# A minibinder against the helical face of a phage head-tail joining protein

A methionine, long, flexible and nonpolar, sat partway along a helix near the N terminus of the target, a phage head-tail joining protein domain-containing protein from Planctopirus. A 68-residue minibinder was modelled against this helix and the strands and loops beside it. All structures and binding changes here came from computation, with nothing measured at the bench.

Target sequence: MDMSDSISAALHTMKLINGATVIYRRGNQSVELVGVRGQSKQRGYNADGLEITWQSHEWTFHSDELELAGTVITPTRGDTIEETIDGQLRVYAVTHLNPAQQPYEWEDFRGLVTRIHNVLQSVT

Starting binder: DKKRKLMIEFFDLMDKILKKNGFSDSKIKKFEKMAKDIENSENYPKNPDFVFRFFVKLLNEKAKKKKK

Predicted complex (target, then binder):
Amino acid sequence: MDMSDSISAALHTMKLINGATVIYRRGNQSVELVGVRGQSKQRGYNADGLEITWQSHEWTFHSDELELAGTVITPTRGDTIEETIDGQLRVYAVTHLNPAQQPYEWEDFRGLVTRIHNVLQSVT
Amino acid sequence: DKKRKLMIEFFDLMDKILKKNGFSDSKIKKFEKMAKDIENSENYPKNPDFVFRFFVKLLNEKAKKKKK
Repeated sequence: MDMSDSISAALHTMKLINGATVIYRRGNQSVELVGVRGQSKQRGYNADGLEITWQSHEWTFHSDELELAGTVITPTRGDTIEETIDGQLRVYAVTHLNPAQQPYEWEDFRGLVTRIHNVLQSVT
Repeated sequence: DKKRKLMIEFFDLMDKILKKNGFSDSKIKKFEKMAKDIENSENYPKNPDFVFRFFVKLLNEKAKKKKK
């Protein structure tokens, strides 16, 4: 088992422990997935030059499950992830941590596991 | 408690993978300490993602060295 396969297998087990069923949506297309949420502490500076800290929200999936209309896709700004908890719909917007970077990263070199940067947009 | 037991079994699986792949004792011990802190902790129960991310970091670093 190579390193990418090990990372992918570890994610499968993480889904069994702490997975959540979500809807990944792009426009009028969607797919139901099981994902694993995470958080990363981030540091940056606001427009006034003051240091700020914040928690970036992450959703992690197997890359080949990110499939819309029969095509495996990569996350883009404008996509949403939806989770229903206790009758309340939580919508997470796929977003960039840095405007110069993609809103996702691959955890492994073969791109089997995708970690998506996002922010909670609404709760209804 | 079922979720905690599953988490411990998951950490054991990752530990076996690291040992099978010949990581240094210092890196394995660091991983084991992170996992043990969660296993024993009333204080860090919320998200094992940090342990998973360290595991991923180690595997990626080793894969890079093999590509030299």

The methionine was target Met14. Every mutation was in the binder, and each mutant was compared with the baseline, the best design up to that point.

## The target helix and the neighbouring loop

Lys3Arg replaced a lysine that only grazed target Ile17 and Asn18. It was predicted to be harmless, and the baseline stayed. The arginine rested on Ile17, apparently too peripheral a contact to matter.

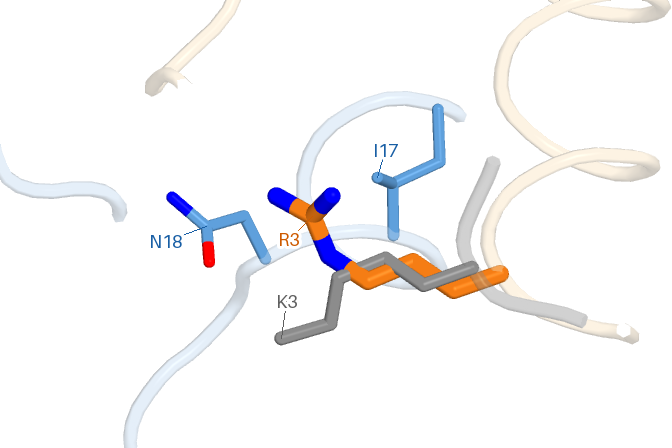
Lys3Arg near target Ile17 and Asn18, with the old side chain gray, the new one orange and target residues blue. Each close-up shows one of several predicted models, with close polar atoms joined by dashes; the text goes by what most predictions agree on, which may be fewer bonds.

Phe10Arg changed a ring that lay across target Ala10, Thr13, Met14 and Ile17. The mutation was predicted to weaken binding and was dropped. The model could not place this mutant with confidence, so its contacts were unknown, but burying a charge against such a nonpolar patch was probably costly.

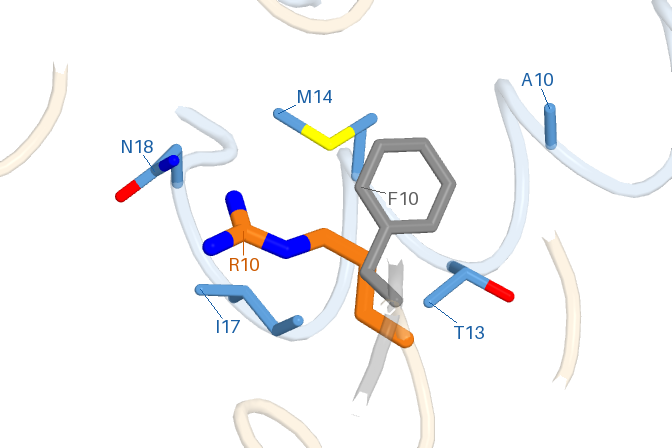
Phe10Arg with target Ala10, Thr13, Met14, Ile17 and Asn18.

Asn60Asp altered an amide that hydrogen-bonded to the backbone of target Glu107. Predicted binding hardly moved, and asparagine stayed. The aspartate bonded to the backbone of target Phe109 and packed against Phe109 and Asp108, where like-charge repulsion may have offset any gain.

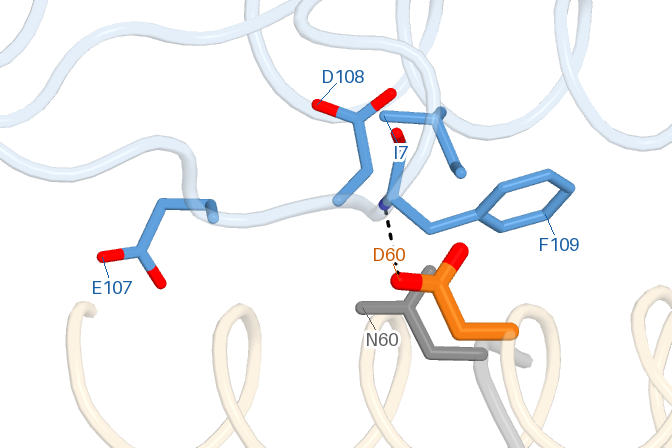
Asn60Asp with target Ile7, Glu107, Asp108 and Phe109.

Phe10Gln and Asn21Tyr came together, replacing the ring over the target's Met14 patch and an asparagine that brushed target Met3. The pair was predicted to strengthen binding greatly and became the baseline. Gln10 touched target Ala10 and hydrogen-bonded to Thr13, while Tyr21 packed on target Met3 and bonded to the backbone of Met1 and Met3. The new hold on the N terminus was a plausible cause, but neither mutation was tested alone.

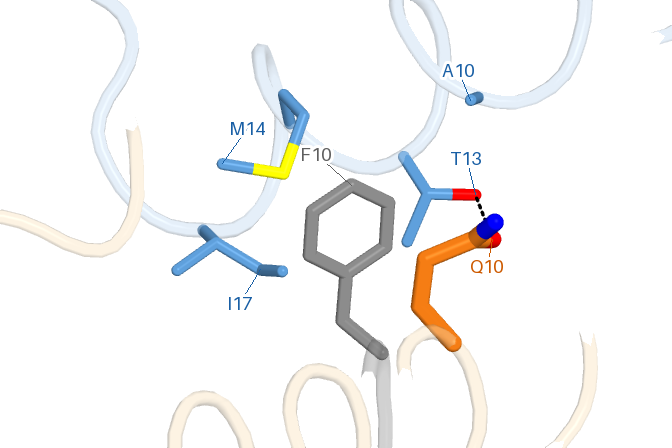
Phe10Gln with target Ala10, Thr13, Met14 and Ile17.

## The middle of binder helix 3

Arg53Lys shortened a side chain that, in this baseline, formed a salt bridge with target Glu107 while lying near the like-charged Arg115. It was predicted to impair binding and was not kept. The lysine paired with target Glu58 and the backbone of Gln39 instead, still close to Arg115. Positive charge alone seemed insufficient without arginine's reach to Glu107.

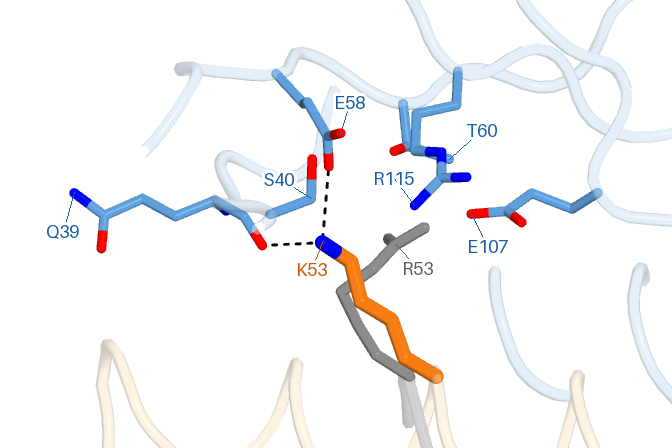
Arg53Lys with target Gln39, Ser40, Glu58, Thr60, Glu107 and Arg115.

Phe52Leu swapped out a ring seated on target Ala10, Leu11 and Met14. It was predicted to be very harmful, so phenylalanine remained. Leucine held only Met14, suggesting that it was too small to fill the space.

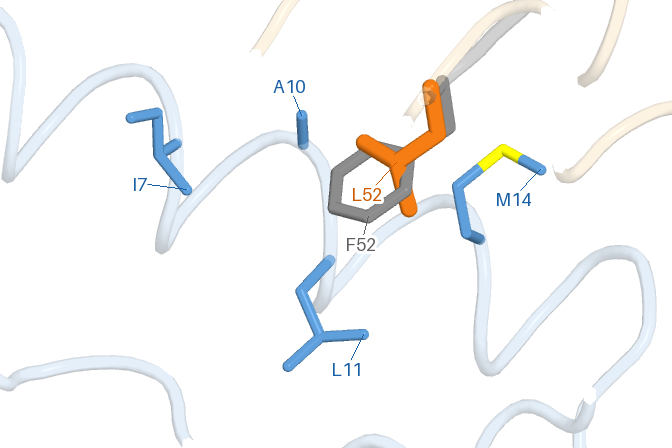
Phe52Leu with target Ile7, Ala10, Leu11 and Met14.

## Along binder helix 1

Gln10Leu gave up the glutamine that touched target Ala10 and hydrogen-bonded to Thr13. The mutation was predicted to improve binding and entered the baseline. Leucine covered target Ala10, Thr13, Met14 and Ile17, as the original phenylalanine had. Nonpolar coverage was apparently worth more here than the hydrogen bond, although leucine and phenylalanine were never compared directly.

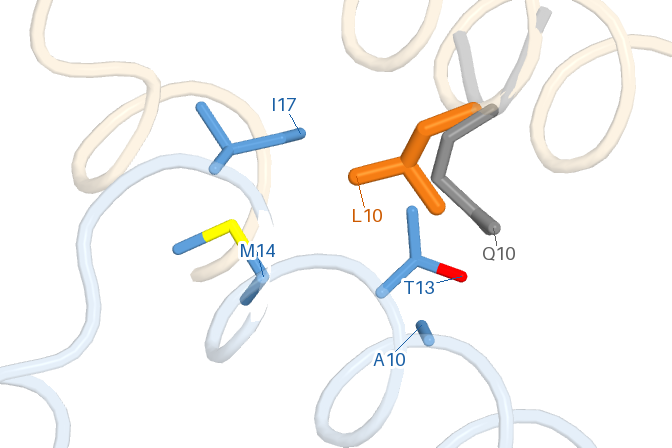
Gln10Leu with target Ala10, Thr13, Met14 and Ile17.

Lys20Asn replaced a lysine in glancing contact with target Met1. It was predicted to be harmless and was not adopted. Asparagine made no lasting contact, but there had been little to lose.

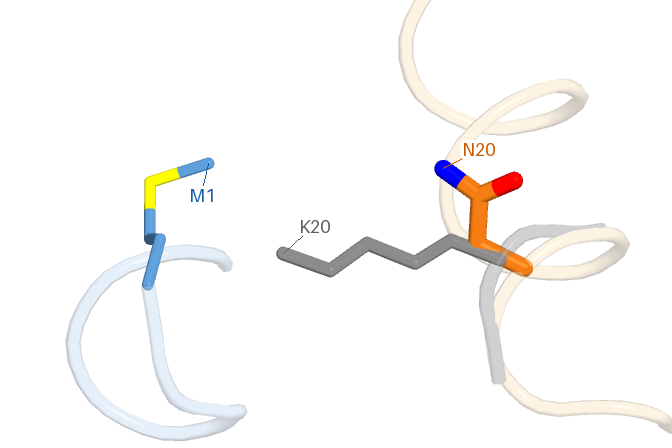
Lys20Asn with target Met1.

Tyr21Phe removed the hydroxyl from a residue that packed on target Met3 and bonded to the Met1 backbone. Predicted binding was essentially unchanged, and tyrosine stayed. Phenylalanine lay against target Asp2 and Met3 without that bond, implying that the ring mattered more than the hydroxyl.

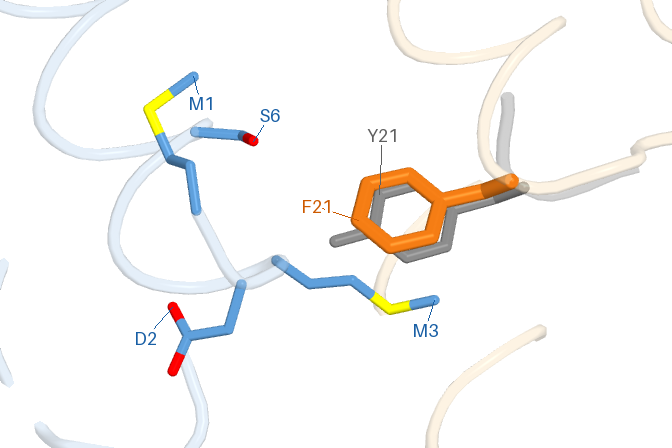
Tyr21Phe with target Met1, Asp2, Met3 and Ser6.

Lys20Tyr was paired with Lys62Ala in helix 3; the first lysine skimmed target Met1 and the second packed on Met3. Together they were predicted to weaken binding, and both were discarded. Tyr20 found no stable partner, and Ala62 still touched target Met3. The contacts did not clearly explain the loss or assign it to either mutation.

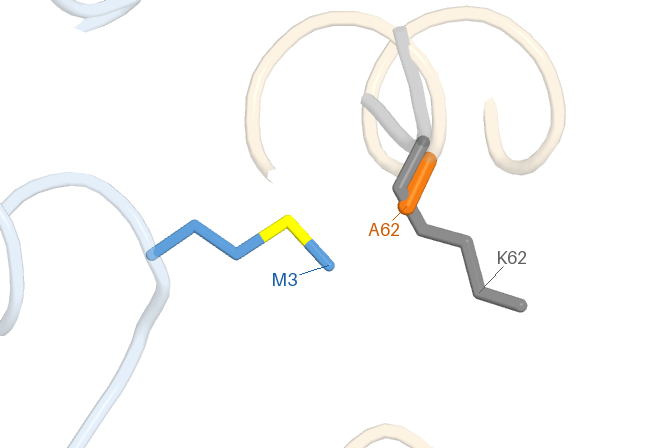
Lys62Ala with target Met3.

## Binder helix 3 from end to end

Asp49Glu lengthened an acid that rested on target Gly38. It was predicted to be neutral, leaving the baseline as it was. Glutamate also reached target Met14 and hydrogen-bonded to Asn18, perhaps gaining little because such polar groups bond just as well to water.

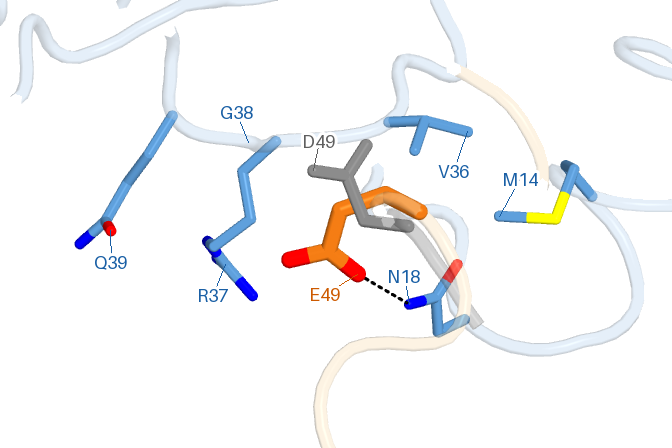
Asp49Glu with target Met14, Asn18, Val36, Arg37, Gly38 and Gln39.

Arg53Leu removed the charge from a residue that paired with target Glu107 and packed against Arg115. This was predicted to be harmful, and arginine was retained. Leucine scarcely reached target Gln39 and Glu107. Relieving the repulsion from Arg115 apparently did not repay the loss of the Glu107 bridge, which lysine had also lacked.

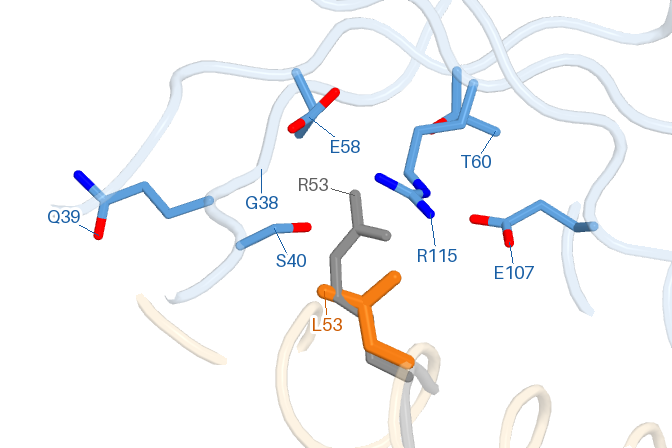
Arg53Leu with target Gly38, Gln39, Ser40, Glu58, Thr60, Glu107 and Arg115.

Leu59Trp enlarged a side chain lying on target Met3 and Ile7. The mutation was predicted to impair binding and was set aside. Tryptophan kept Met3 but lost Ile7, and binder Tyr21 and Lys62 no longer packed on Met3. The indole was probably too bulky for this spot.

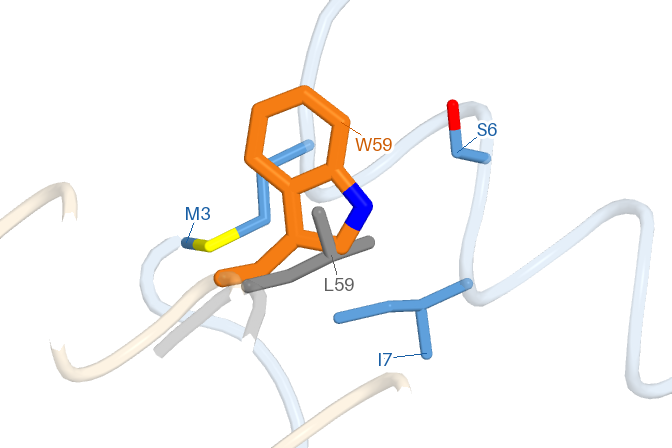
Leu59Trp with target Met3, Ser6 and Ile7.

Phe52Leu was tried again, now alongside binder Leu10, with the ring still covering target Ala10, Leu11 and Met14. It was predicted to weaken binding, less severely than before, and was dropped. Leucine reached target Ala10 and Met14 but missed Leu11, again pointing to too little bulk.

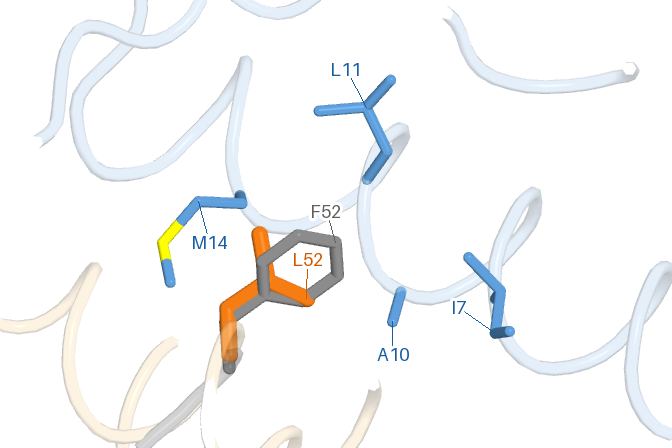
Phe52Leu in the Leu10 binder, with target Ile7, Ala10, Leu11 and Met14.

Ala63Phe put a ring where alanine had only brushed target Met3 and Phe109. It was predicted to be harmless but was not carried forward. The ring packed on both, while binder Tyr21 and Lys62 lost their packing on Met3, so gains and losses may have cancelled.

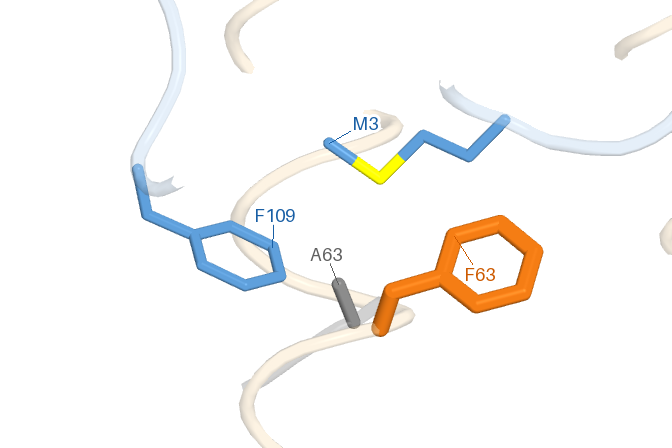
Ala63Phe with target Met3 and Phe109, the old binder superposed on the new pose.

## The flanks and core of the interface

Leu13Phe changed a leucine with no consistent target contact. It was predicted to be helpful and joined the baseline. The ring reached target Met1, Ser6 and Ala9, and binder Lys20 gained a hydrogen bond to the Met1 backbone. The larger side chain probably spanned a gap over the target's small residues that leucine had left open.

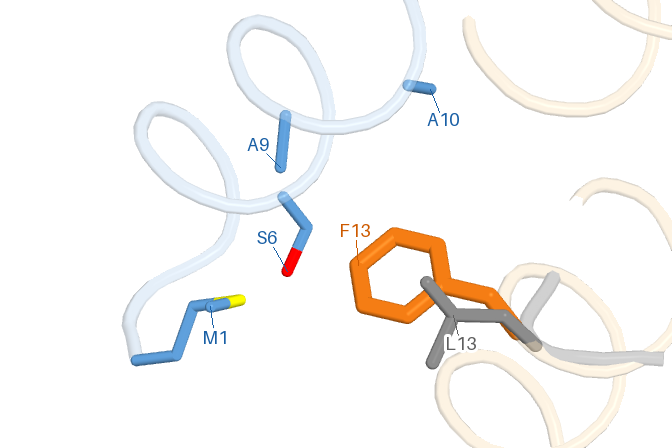
Leu13Phe with target Met1, Ser6, Ala9 and Ala10.

Lys46His and Asn60Ser together replaced a loop lysine that grazed target Asn18 and the asparagine bonded to the target's Glu107 backbone. The pair was predicted to leave binding much the same and was not kept. His46 still only grazed Asn18, while Ser60 packed on target Phe109 and bonded to its backbone. As with aspartate, one backbone partner seemed as good as another.

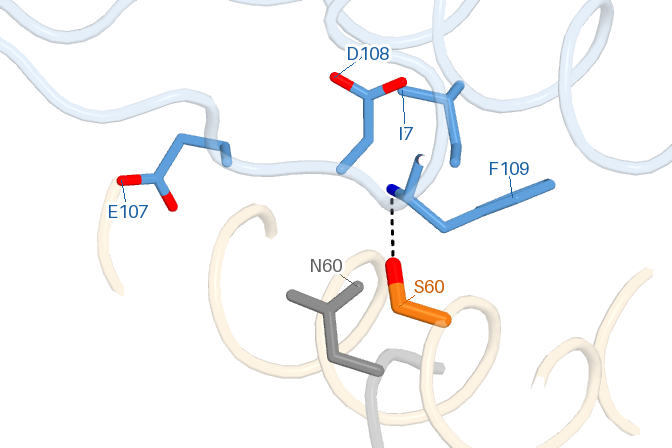
Asn60Ser with target Ile7, Glu107, Asp108 and Phe109.

Phe52Trp enlarged the ring that now sat on target Ile7, Ala10 and Met14. It was predicted to be harmless, and phenylalanine stayed. Tryptophan kept those contacts and added target Leu11, though binder Phe55 lost touch with target Ser6. Either aromatic appeared large enough for the space.

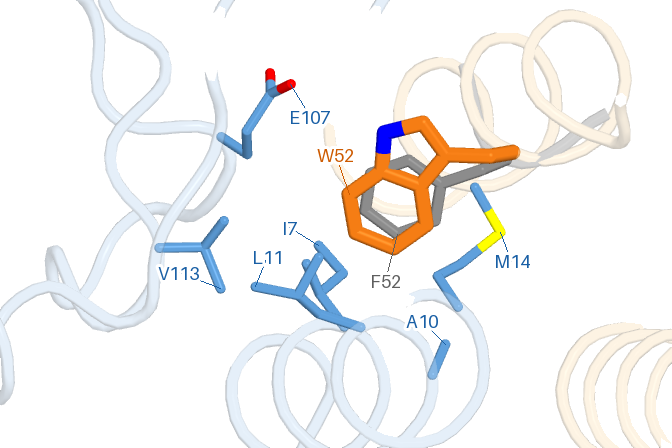
Phe52Trp with target Ile7, Ala10, Leu11, Met14, Glu107 and Val113.

Asn47Ala trimmed a loop residue that lightly touched target Asn18 and Arg37. Predicted binding stayed level, as did the baseline. Alanine made no persistent contact, while the backbone of binder Pro45 bonded to target Asn18. The asparagine side chain seemed dispensable.

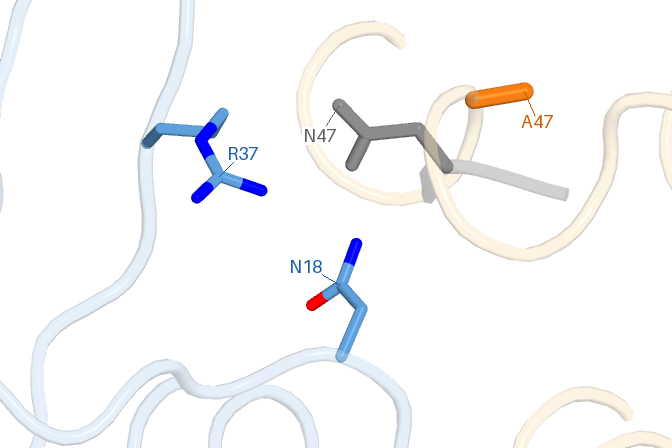
Asn47Ala with target Asn18 and Arg37.

## The whole interface

The best design carried Phe10Leu, Leu13Phe and Asn21Tyr. It had a confidently modelled interface and was predicted to bind far more strongly than the starting design.

Final binder: DKKRKLMIELFDFMDKILKKYGFSDSKIKKFEKMAKDIENSENYPKNPDFVFRFFVKLLNEKAKKKKK

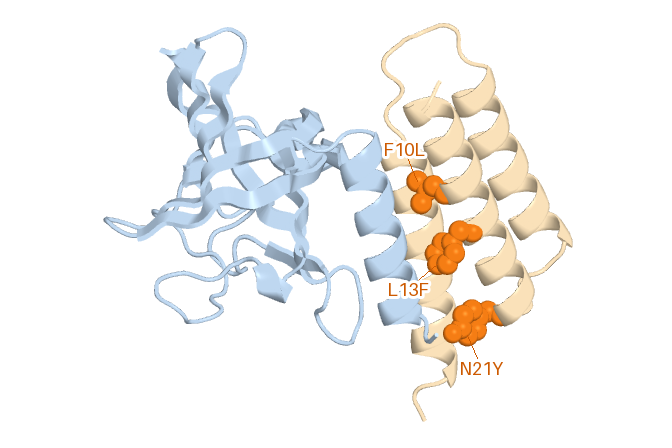
The final complex, with the target pale blue, the binder pale orange and side chains that differ from the start as orange spheres.

The predictions favored nonpolar coverage of the target helix from Met3 to Ile17. On binder helix 1, that meant leucine over glutamine at position 10, phenylalanine at 13 to reach target Met1, Ser6 and Ala9, and probably an aromatic ring at 21 against target Met3, with the hydroxyl optional. On helix 3, they favored a large aromatic at 52 beside target Met14, leucine at 59 on target Met3 and Ile7, and arginine at 53 to pair with target Glu107. Binder positions 3, 46, 47, 49, 60 and 63 tolerated the changes tried without predicted gain.

The models argued against arginine at binder position 10, shrinking 52 to leucine, crowding 59 with tryptophan, replacing Arg53 with lysine or leucine, and combining Lys20Tyr with Lys62Ala.